# Side-chain variation in a minibinder against a carrier domain-containing protein

The target was a carrier domain-containing protein, possibly a single domain of it.

Target sequence: MYLAKVKEIAANILFLDSSDDIESDASFEEIGFSSIDFIDFCYEVKAQINPGIEPHDIWPFTKLLIDPQFCTEGCWTEVGKELVNEILGVDSSVEVNPKSLDKYWTPKFCAQRIEAVLNA

Starting binder sequence: GPLEKVLDVIGKAPFGMILFQILYELQEEFKGKEPSEEEVLEAFLKLVKEFREENGEMPKDVKEDVDELIEAIEEVLAN

Predicted structure:
Amino acid sequence: MYLAKVKEIAANILFLDSSDDIESDASFEEIGFSSIDFIDFCYEVKAQINPGIEPHDIWPFTKLLIDPQFCTEGCWTEVGKELVNEILGVDSSVEVNPKSLDKYWTPKFCAQRIEAVLNA
Amino acid sequence: GPLEKVLDVIGKAPFGMILFQILYELQEEFKGKEPSEEEVLEAFLKLVKEFREENGEMPKDVKEDVDELIEAIEEVLAN
């Protein structure tokens, strides 16, 4: 539902000629986003999609990363691993490293998060 | 230098992504304004310190990154 709009926003932030140049499965970092670009992205999501969408809606991992019940010493706890894999929509056997979580932050994931928030 | 260290700490994954809410709030604080570099850094320092206080039980490696960031910002502001 929102993938085309997400790609359009991302392309505009990067000053690209076409949103078709945005790979839906490439991470925002691989596409060329800095931390500042992502903040601009969050503003444009509010402006162009829905003002009720907050950064934690599309990047929901902060509370897991800072709570020792879910993450400690650079590793997920058993419960943390289950929650991360559920949020990402990956099989329970997939190993997701806390330090590489940004690789899963893609336009496709962001569009799915936006849809989930707006249809909840 | 100190500024480079601040940027290096912010750039560490996943730490930089933990800070997204803080950076968003910082941009909201100065929306429609023309703050000095010092005003931005002072506001950022305040928000990072509040984050540390609110999350006192955070994992050690995250706390070390937060402390490193605070020290780097304070060094920039001192010069």

All structures and outcomes were computed rather than measured, with each effect judged by comparing predicted interfaces.

(1) The first round mutated the starting binder from L to S at position 23 and from Y to F at position 24, and the prediction was a probable impairment. In the binder's second helix, L23 had grazed target I39, while Y24 had rested against target C42, Y43, K46 and P55. The variant could not be placed reliably, so the cause was unclear, and the start remained the working design.

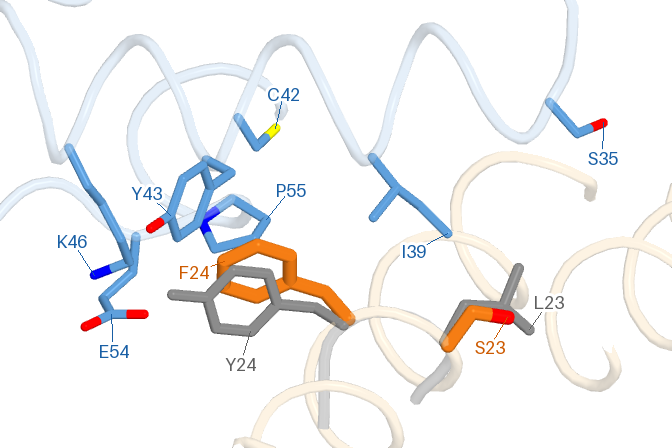
Binder mutations L to S at 23 and Y to F at 24 near target I39, C42 and Y43, with old side chains gray, new ones orange and target residues blue. Each close-up shows one of several predicted models, with close polar atoms joined by dashes; a bond that most other predictions lack is treated as absent in the text.

(2) With F to Y at position 20 and Q to L at position 21, predicted affinity went down. Binder F20 had lain against the aromatic target residues F38 and W105, and binder Q21 against target P55. No dependable binding geometry emerged, and neither mutation was kept.

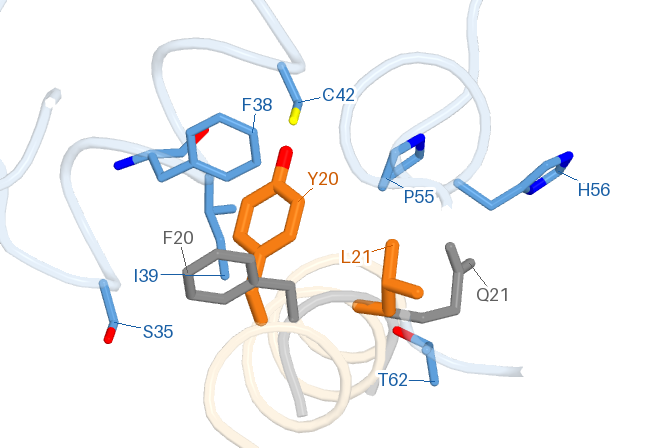
F to Y at 20 and Q to L at 21, overlaid on the earlier pose near target F38 and P55.

(3) The computed effect of M to F at position 17 with Y to H at position 24 was reduced target engagement. Binder M17 had contacted target W59 and W105 and made a backbone hydrogen bond to the former. A rigid ring may have fitted these tryptophans less well than flexible methionine, or histidine may have covered less surface than tyrosine, but the pose was too uncertain to tell.

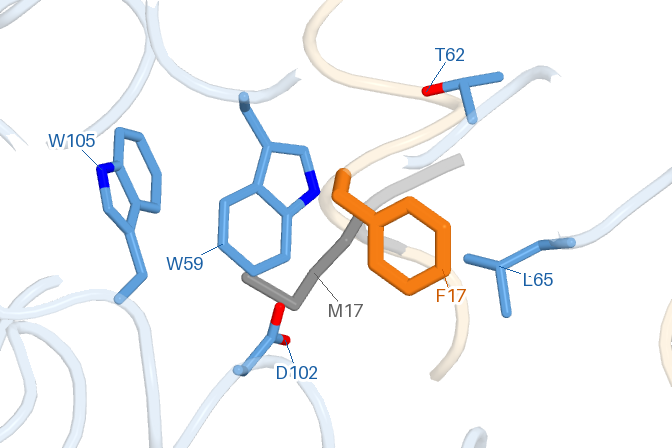
M to F at 17, beside target W59 and W105.

(4) Mutating A to S at position 13 and D to P at position 61 was modelled as a probable setback. Both binder residues had been peripheral, with A13 brushing target K99 and D102, and D61 brushing target E73 and G74. Proline might have disturbed the fourth helix, although these light contacts did not explain the loss of a reliable pose.

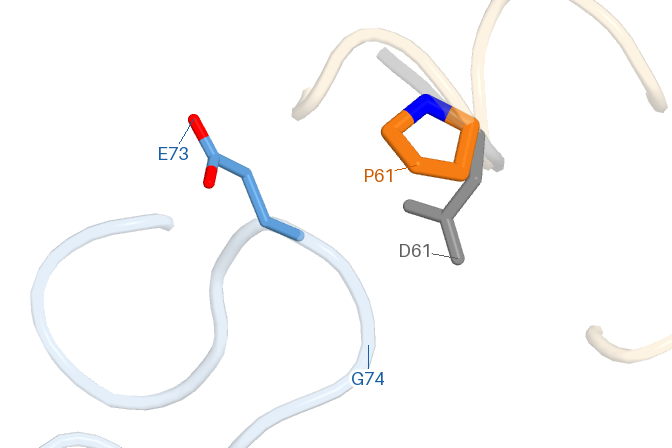
D to P at 61, overlaid on the earlier pose near target E73 and G74.

(5) For M to V at position 17 with P to L at position 59, predicted affinity fell. Binder P59 had sat in a loop against target I66, P68 and T72. Leucine could have loosened that loop, and the shorter valine could have fallen short of the target tryptophans. Without a trustworthy complex, both ideas remained conjecture.

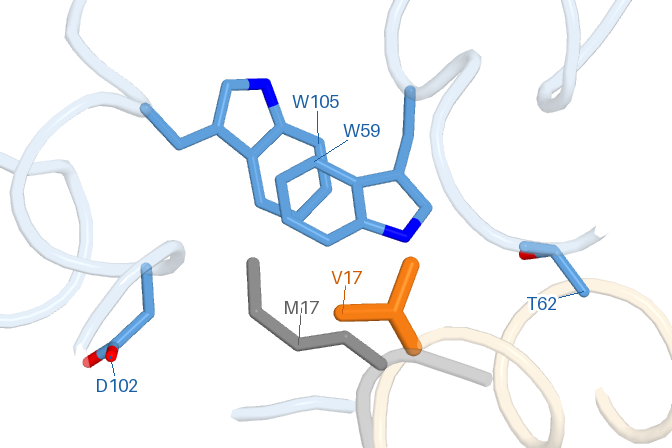
M to V at 17, overlaid on the earlier pose near target W59 and W105.

(6) Introducing N to F at position 55 and M to Y at position 58 reduced modelled engagement relative to the working design. Both loop residues had met target I66, the methionine only lightly. The paired aromatic rings may have been hard to accommodate there, but their placement was unresolved.

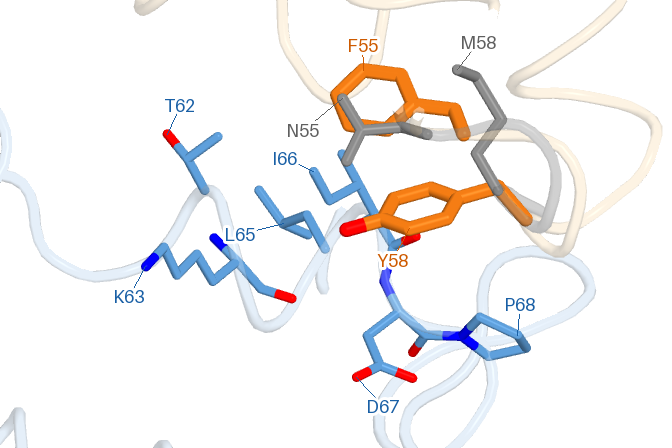
N to F at 55 and M to Y at 58, overlaid on the earlier pose near target I66 and P68.

(7) Q to R at position 21 and Y to R at position 24 gave a probable impairment in predicted binding, with no secure pose. The original side chains had shared target P55, and the tyrosine had also reached target K46. Placing positive charges near that lysine, on a partly nonpolar surface, was plausibly unfavorable.

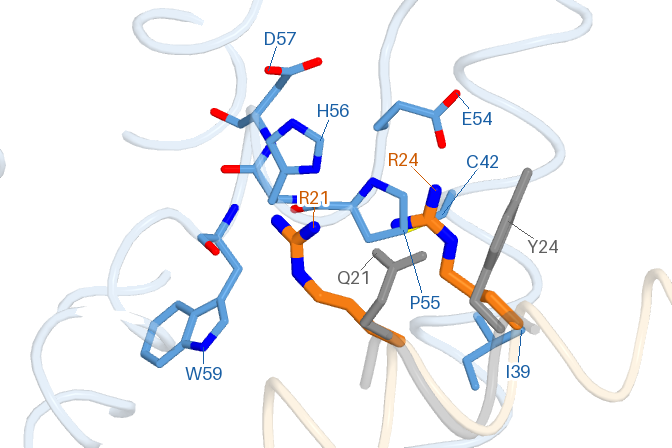
Q to R at 21 and Y to R at 24, overlaid on the earlier pose near target C42 and P55.

(8) With F to Y at position 20 and Y to F at position 24, predicted affinity stayed about the same. Binder Y20 kept target F38, left W105 and formed a hydrogen bond to target S35. Binder F24 retained the tyrosine's partners, suggesting that the ring mattered more than its hydroxyl. Binder M17, however, lost its backbone hydrogen bond to target W59. The working design was unchanged.

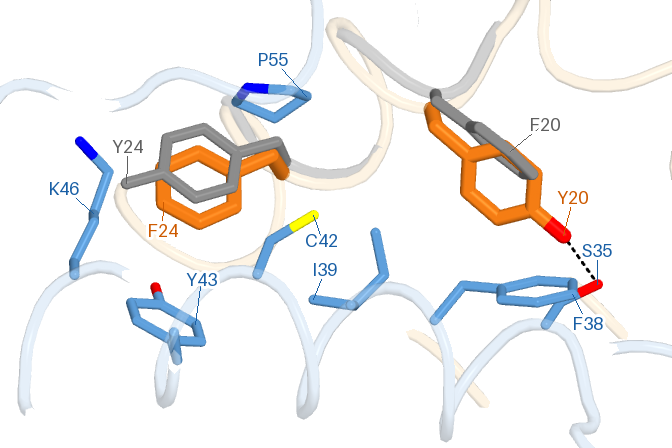
F to Y at 20 and Y to F at 24, beside target S35, F38 and Y43.

(9) The effect of M to S at position 58 and D to G at position 61 was weaker computed engagement. Neither original residue had more than skimmed the target, so contacts offered little explanation. The variant lacked a reliable pose, perhaps because the smaller residues left the loop and fourth helix less well supported.

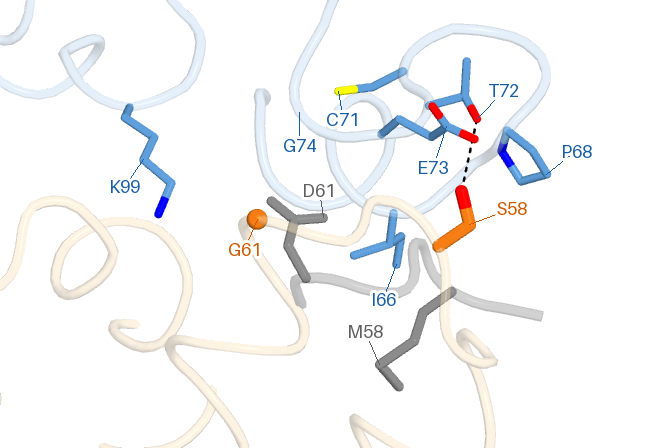
M to S at 58 and D to G at 61, near target I66, E73 and G74.

(10) I to M at position 18 with Y to I at position 24 was a probable loss in the predictions. Binder I18 had made nonpolar contact with target L65 and I66. The new contacts could not be established, though isoleucine at 24 may have been a poor substitute for a broad ring. The starting sequence was still the working design.

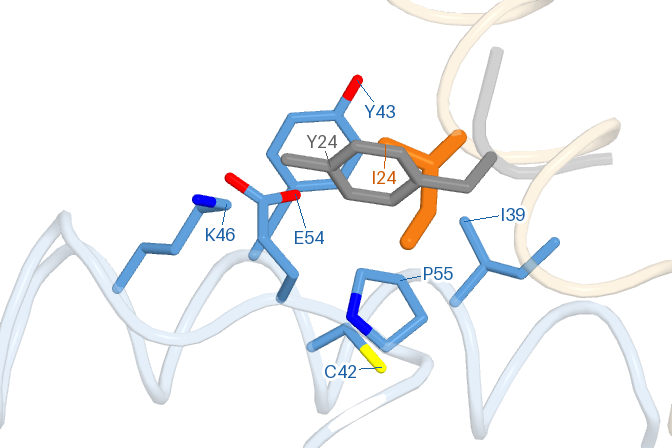
Y to I at 24, overlaid on the earlier pose near target C42, Y43 and P55.

(11) For G to K at position 16 with Q to F at position 27, predicted affinity went up. Glycine had lacked a steady partner, whereas binder K16 formed a salt bridge with target E29. Position 27 shifted from target I39 and Y43 to I36 and I39, a nonpolar pair suited to a phenyl ring. Either gain could have outweighed the loss of the backbone hydrogen bond between binder M17 and target W59. Both mutations were carried forward.

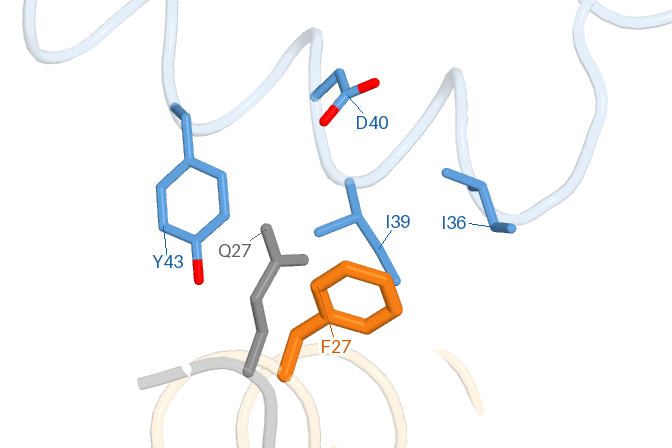
Q to F at 27, beside target I36, I39 and Y43.

(12) F to N at position 27 and M to Y at position 58 sharply reduced modelled engagement, leaving no credible pose. Small, polar asparagine presumably could not cover target I36 and I39 as the ring had. Tyrosine near target I66 had also featured in round 6 and may have contributed. Neither was retained.

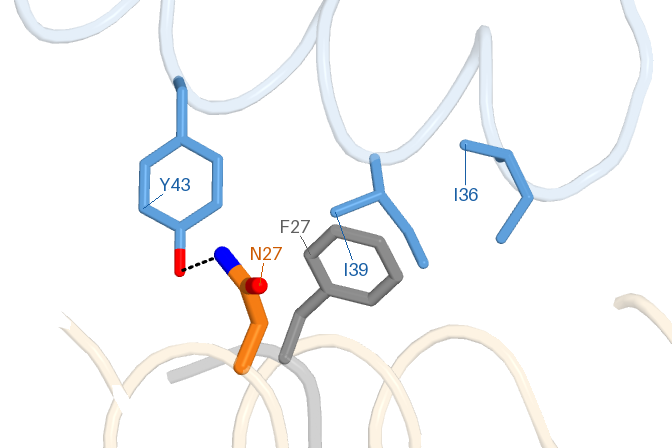
F to N at 27, beside target I36 and I39.

(13) F to I at position 20 with L to A at position 26 produced a large predicted improvement. In the working design, binder F20 had touched target F38, I39, C42, P55 and W105, whereas the isoleucine met target S35, F38 and I39. Position 26 had no stable target contact before or after. Binder F15 gained target L65 and K99, binder M17 exchanged target D102 for F38, and binder I18 lost target I66. The smaller side chains may have let the binder settle differently, and both entered the working design.

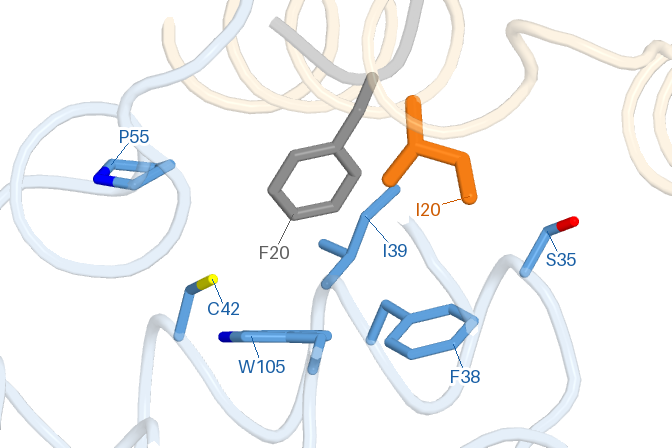
F to I at 20, beside target S35, F38 and I39.

(14) With F to I at position 15 and F to M at position 51, predicted affinity dropped. Binder F15 had covered target L65 and K99, and binder F51 had covered target T62 and I66. Neither replacement held a steady contact, and binder P14 and D61 also lost target K99. The rings appeared to supply useful reach and surface, and they stayed in place.

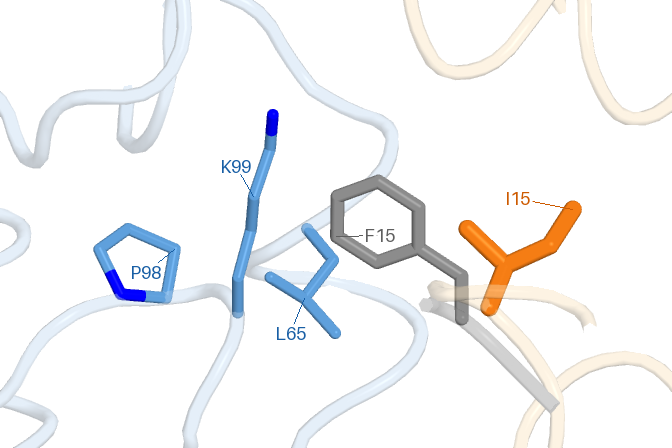
F to I at 15, near target L65 and K99.

(15) The computed effect of G to I at position 11 and I to W at position 18 was greatly reduced engagement. Position 11 only grazed target S35 in either form. Binder W18 kept target T62 but lost L65, which binder P59 also released, and binder I20 lost target I39. Although binder Q21 gained a hydrogen bond to the backbone of target P55, the bulky indole may have displaced neighboring packing. The pair was discarded.

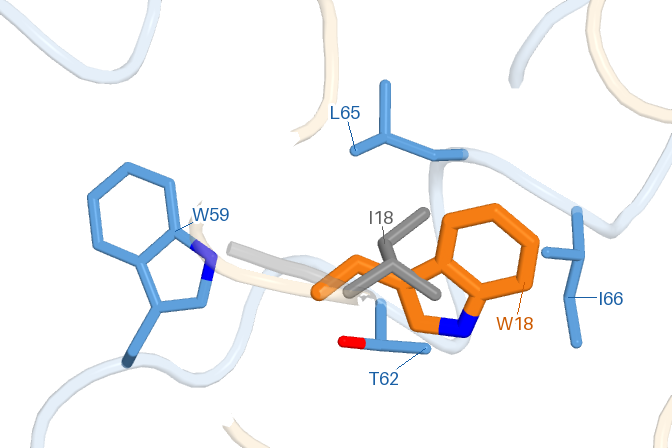
I to W at 18, near target T62 and L65.

(16) F to L at position 27 with E to V at position 28 was predicted to be roughly neutral. Binder L27 kept target I39 but not I36, while binder V28 lost the glutamate's hydrogen bond to target Y43 and scarcely reached that ring. This end of the helix thus seemed tolerant of smaller nonpolar residues. The working design did not change.

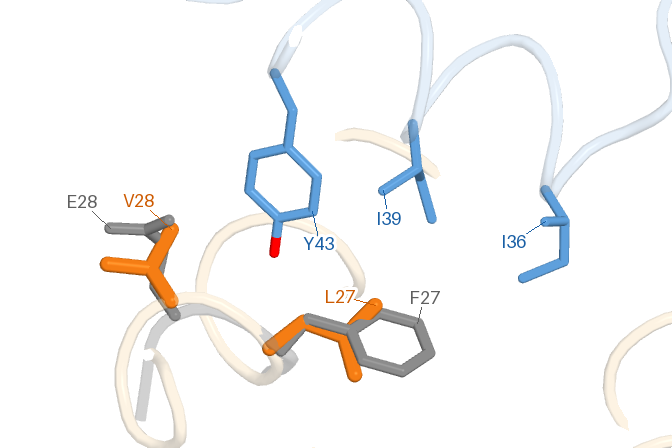
F to L at 27 and E to V at 28, beside target I36, I39 and Y43.

(17) For F to A at position 51 with M to H at position 58, expected affinity declined. Alanine gave up target T62 and I66, and position 58 moved from target I66 to P68. Both mutations withdrew nonpolar cover from target I66, a plausible reason for the decline, and neither was adopted.

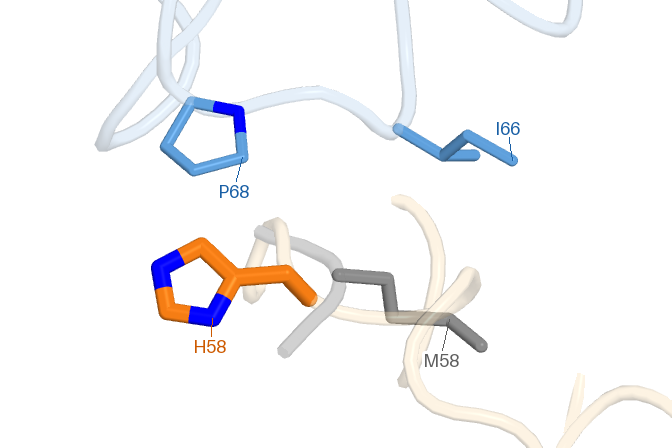
M to H at 58, near target I66 and P68.

(18) L to S at position 7 and E to Q at position 28 left modelled engagement comparable to that of the working design, which was retained. Binder S7 made a backbone hydrogen bond to target S35, which the leucine had only brushed. Binder Q28 preserved the hydrogen bond to target Y43 without the packing, suggesting that the charge was dispensable. Elsewhere, binder I20 lost target I39 and binder F51 lost target T62.

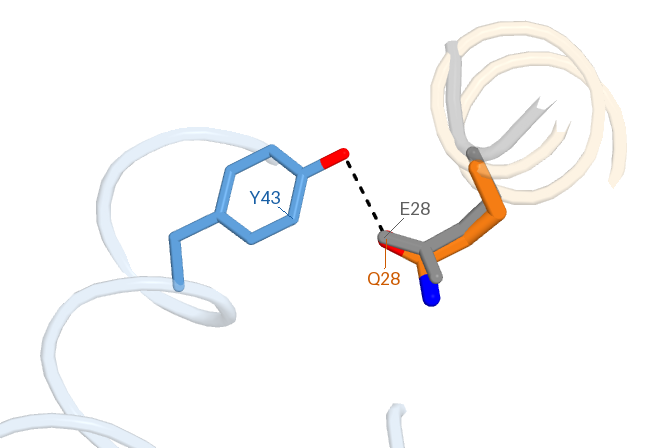
E to Q at 28, beside target Y43.

(19) I to R at position 20 with Y to F at position 24 gave a probable improvement in predicted binding. Binder R20 gave up target I39, kept S35 and F38, and added a hydrogen bond to the serine, consistent with arginine's nonpolar stem and polar tip. Binder F24 kept target I39, C42, Y43 and P55 and added K46, while binder L7 gained target I36. The contributions of the two mutations could not be separated, and both were kept.

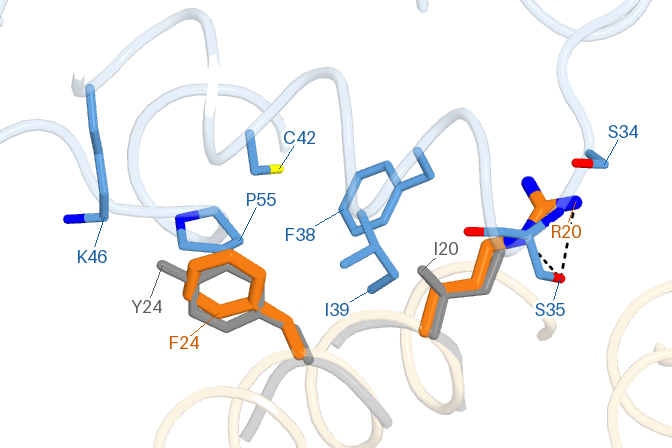
I to R at 20 and Y to F at 24, beside target S35, F38, C42 and K46.

The best design of the series came from round 19 and ranked far above the start in the predictions. It differed from the start in carrying K16, R20, F24, A26 and F27.

Final binder sequence: GPLEKVLDVIGKAPFKMILRQILFEAFEEFKGKEPSEEEVLEAFLKLVKEFREENGEMPKDVKEDVDELIEAIEEVLAN

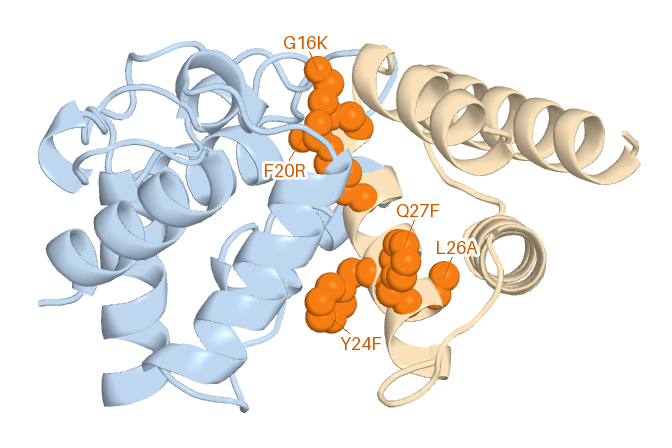
The final complex, with the target pale blue, the binder pale orange and side chains that differ from the start as orange spheres.

Overall, the predictions favored an interface carried by the binder's second helix. Its nonpolar core comprised flexible M17 against target F38, W59 and W105; compact I18 against target T62 and L65; a six-membered aromatic ring at 24 over target I39, C42, Y43, K46 and P55; and a hydrophobic residue at 27 near target I36 and I39. Polar contacts accompanied this core: binder K16 paired with target E29 and D102, binder Q21 bonded to target W59 and T62, and the more replaceable binder E28 bonded to target Y43. At position 20, the better designs carried isoleucine or arginine against target S35 and F38. Outside this helix, the predictions favored keeping the binder's F15 and F51 rings, together with M58 and P59, around target L65 and I66.

The predictions disfavored variants with phenylalanine or valine at 17, methionine or tryptophan at 18, leucine or arginine at 21, histidine, arginine or isoleucine at 24, or asparagine at 27, as well as those altering positions 55, 58, 59 or 61. Because every mutation was made with a partner, these preferences applied most securely to the combinations examined.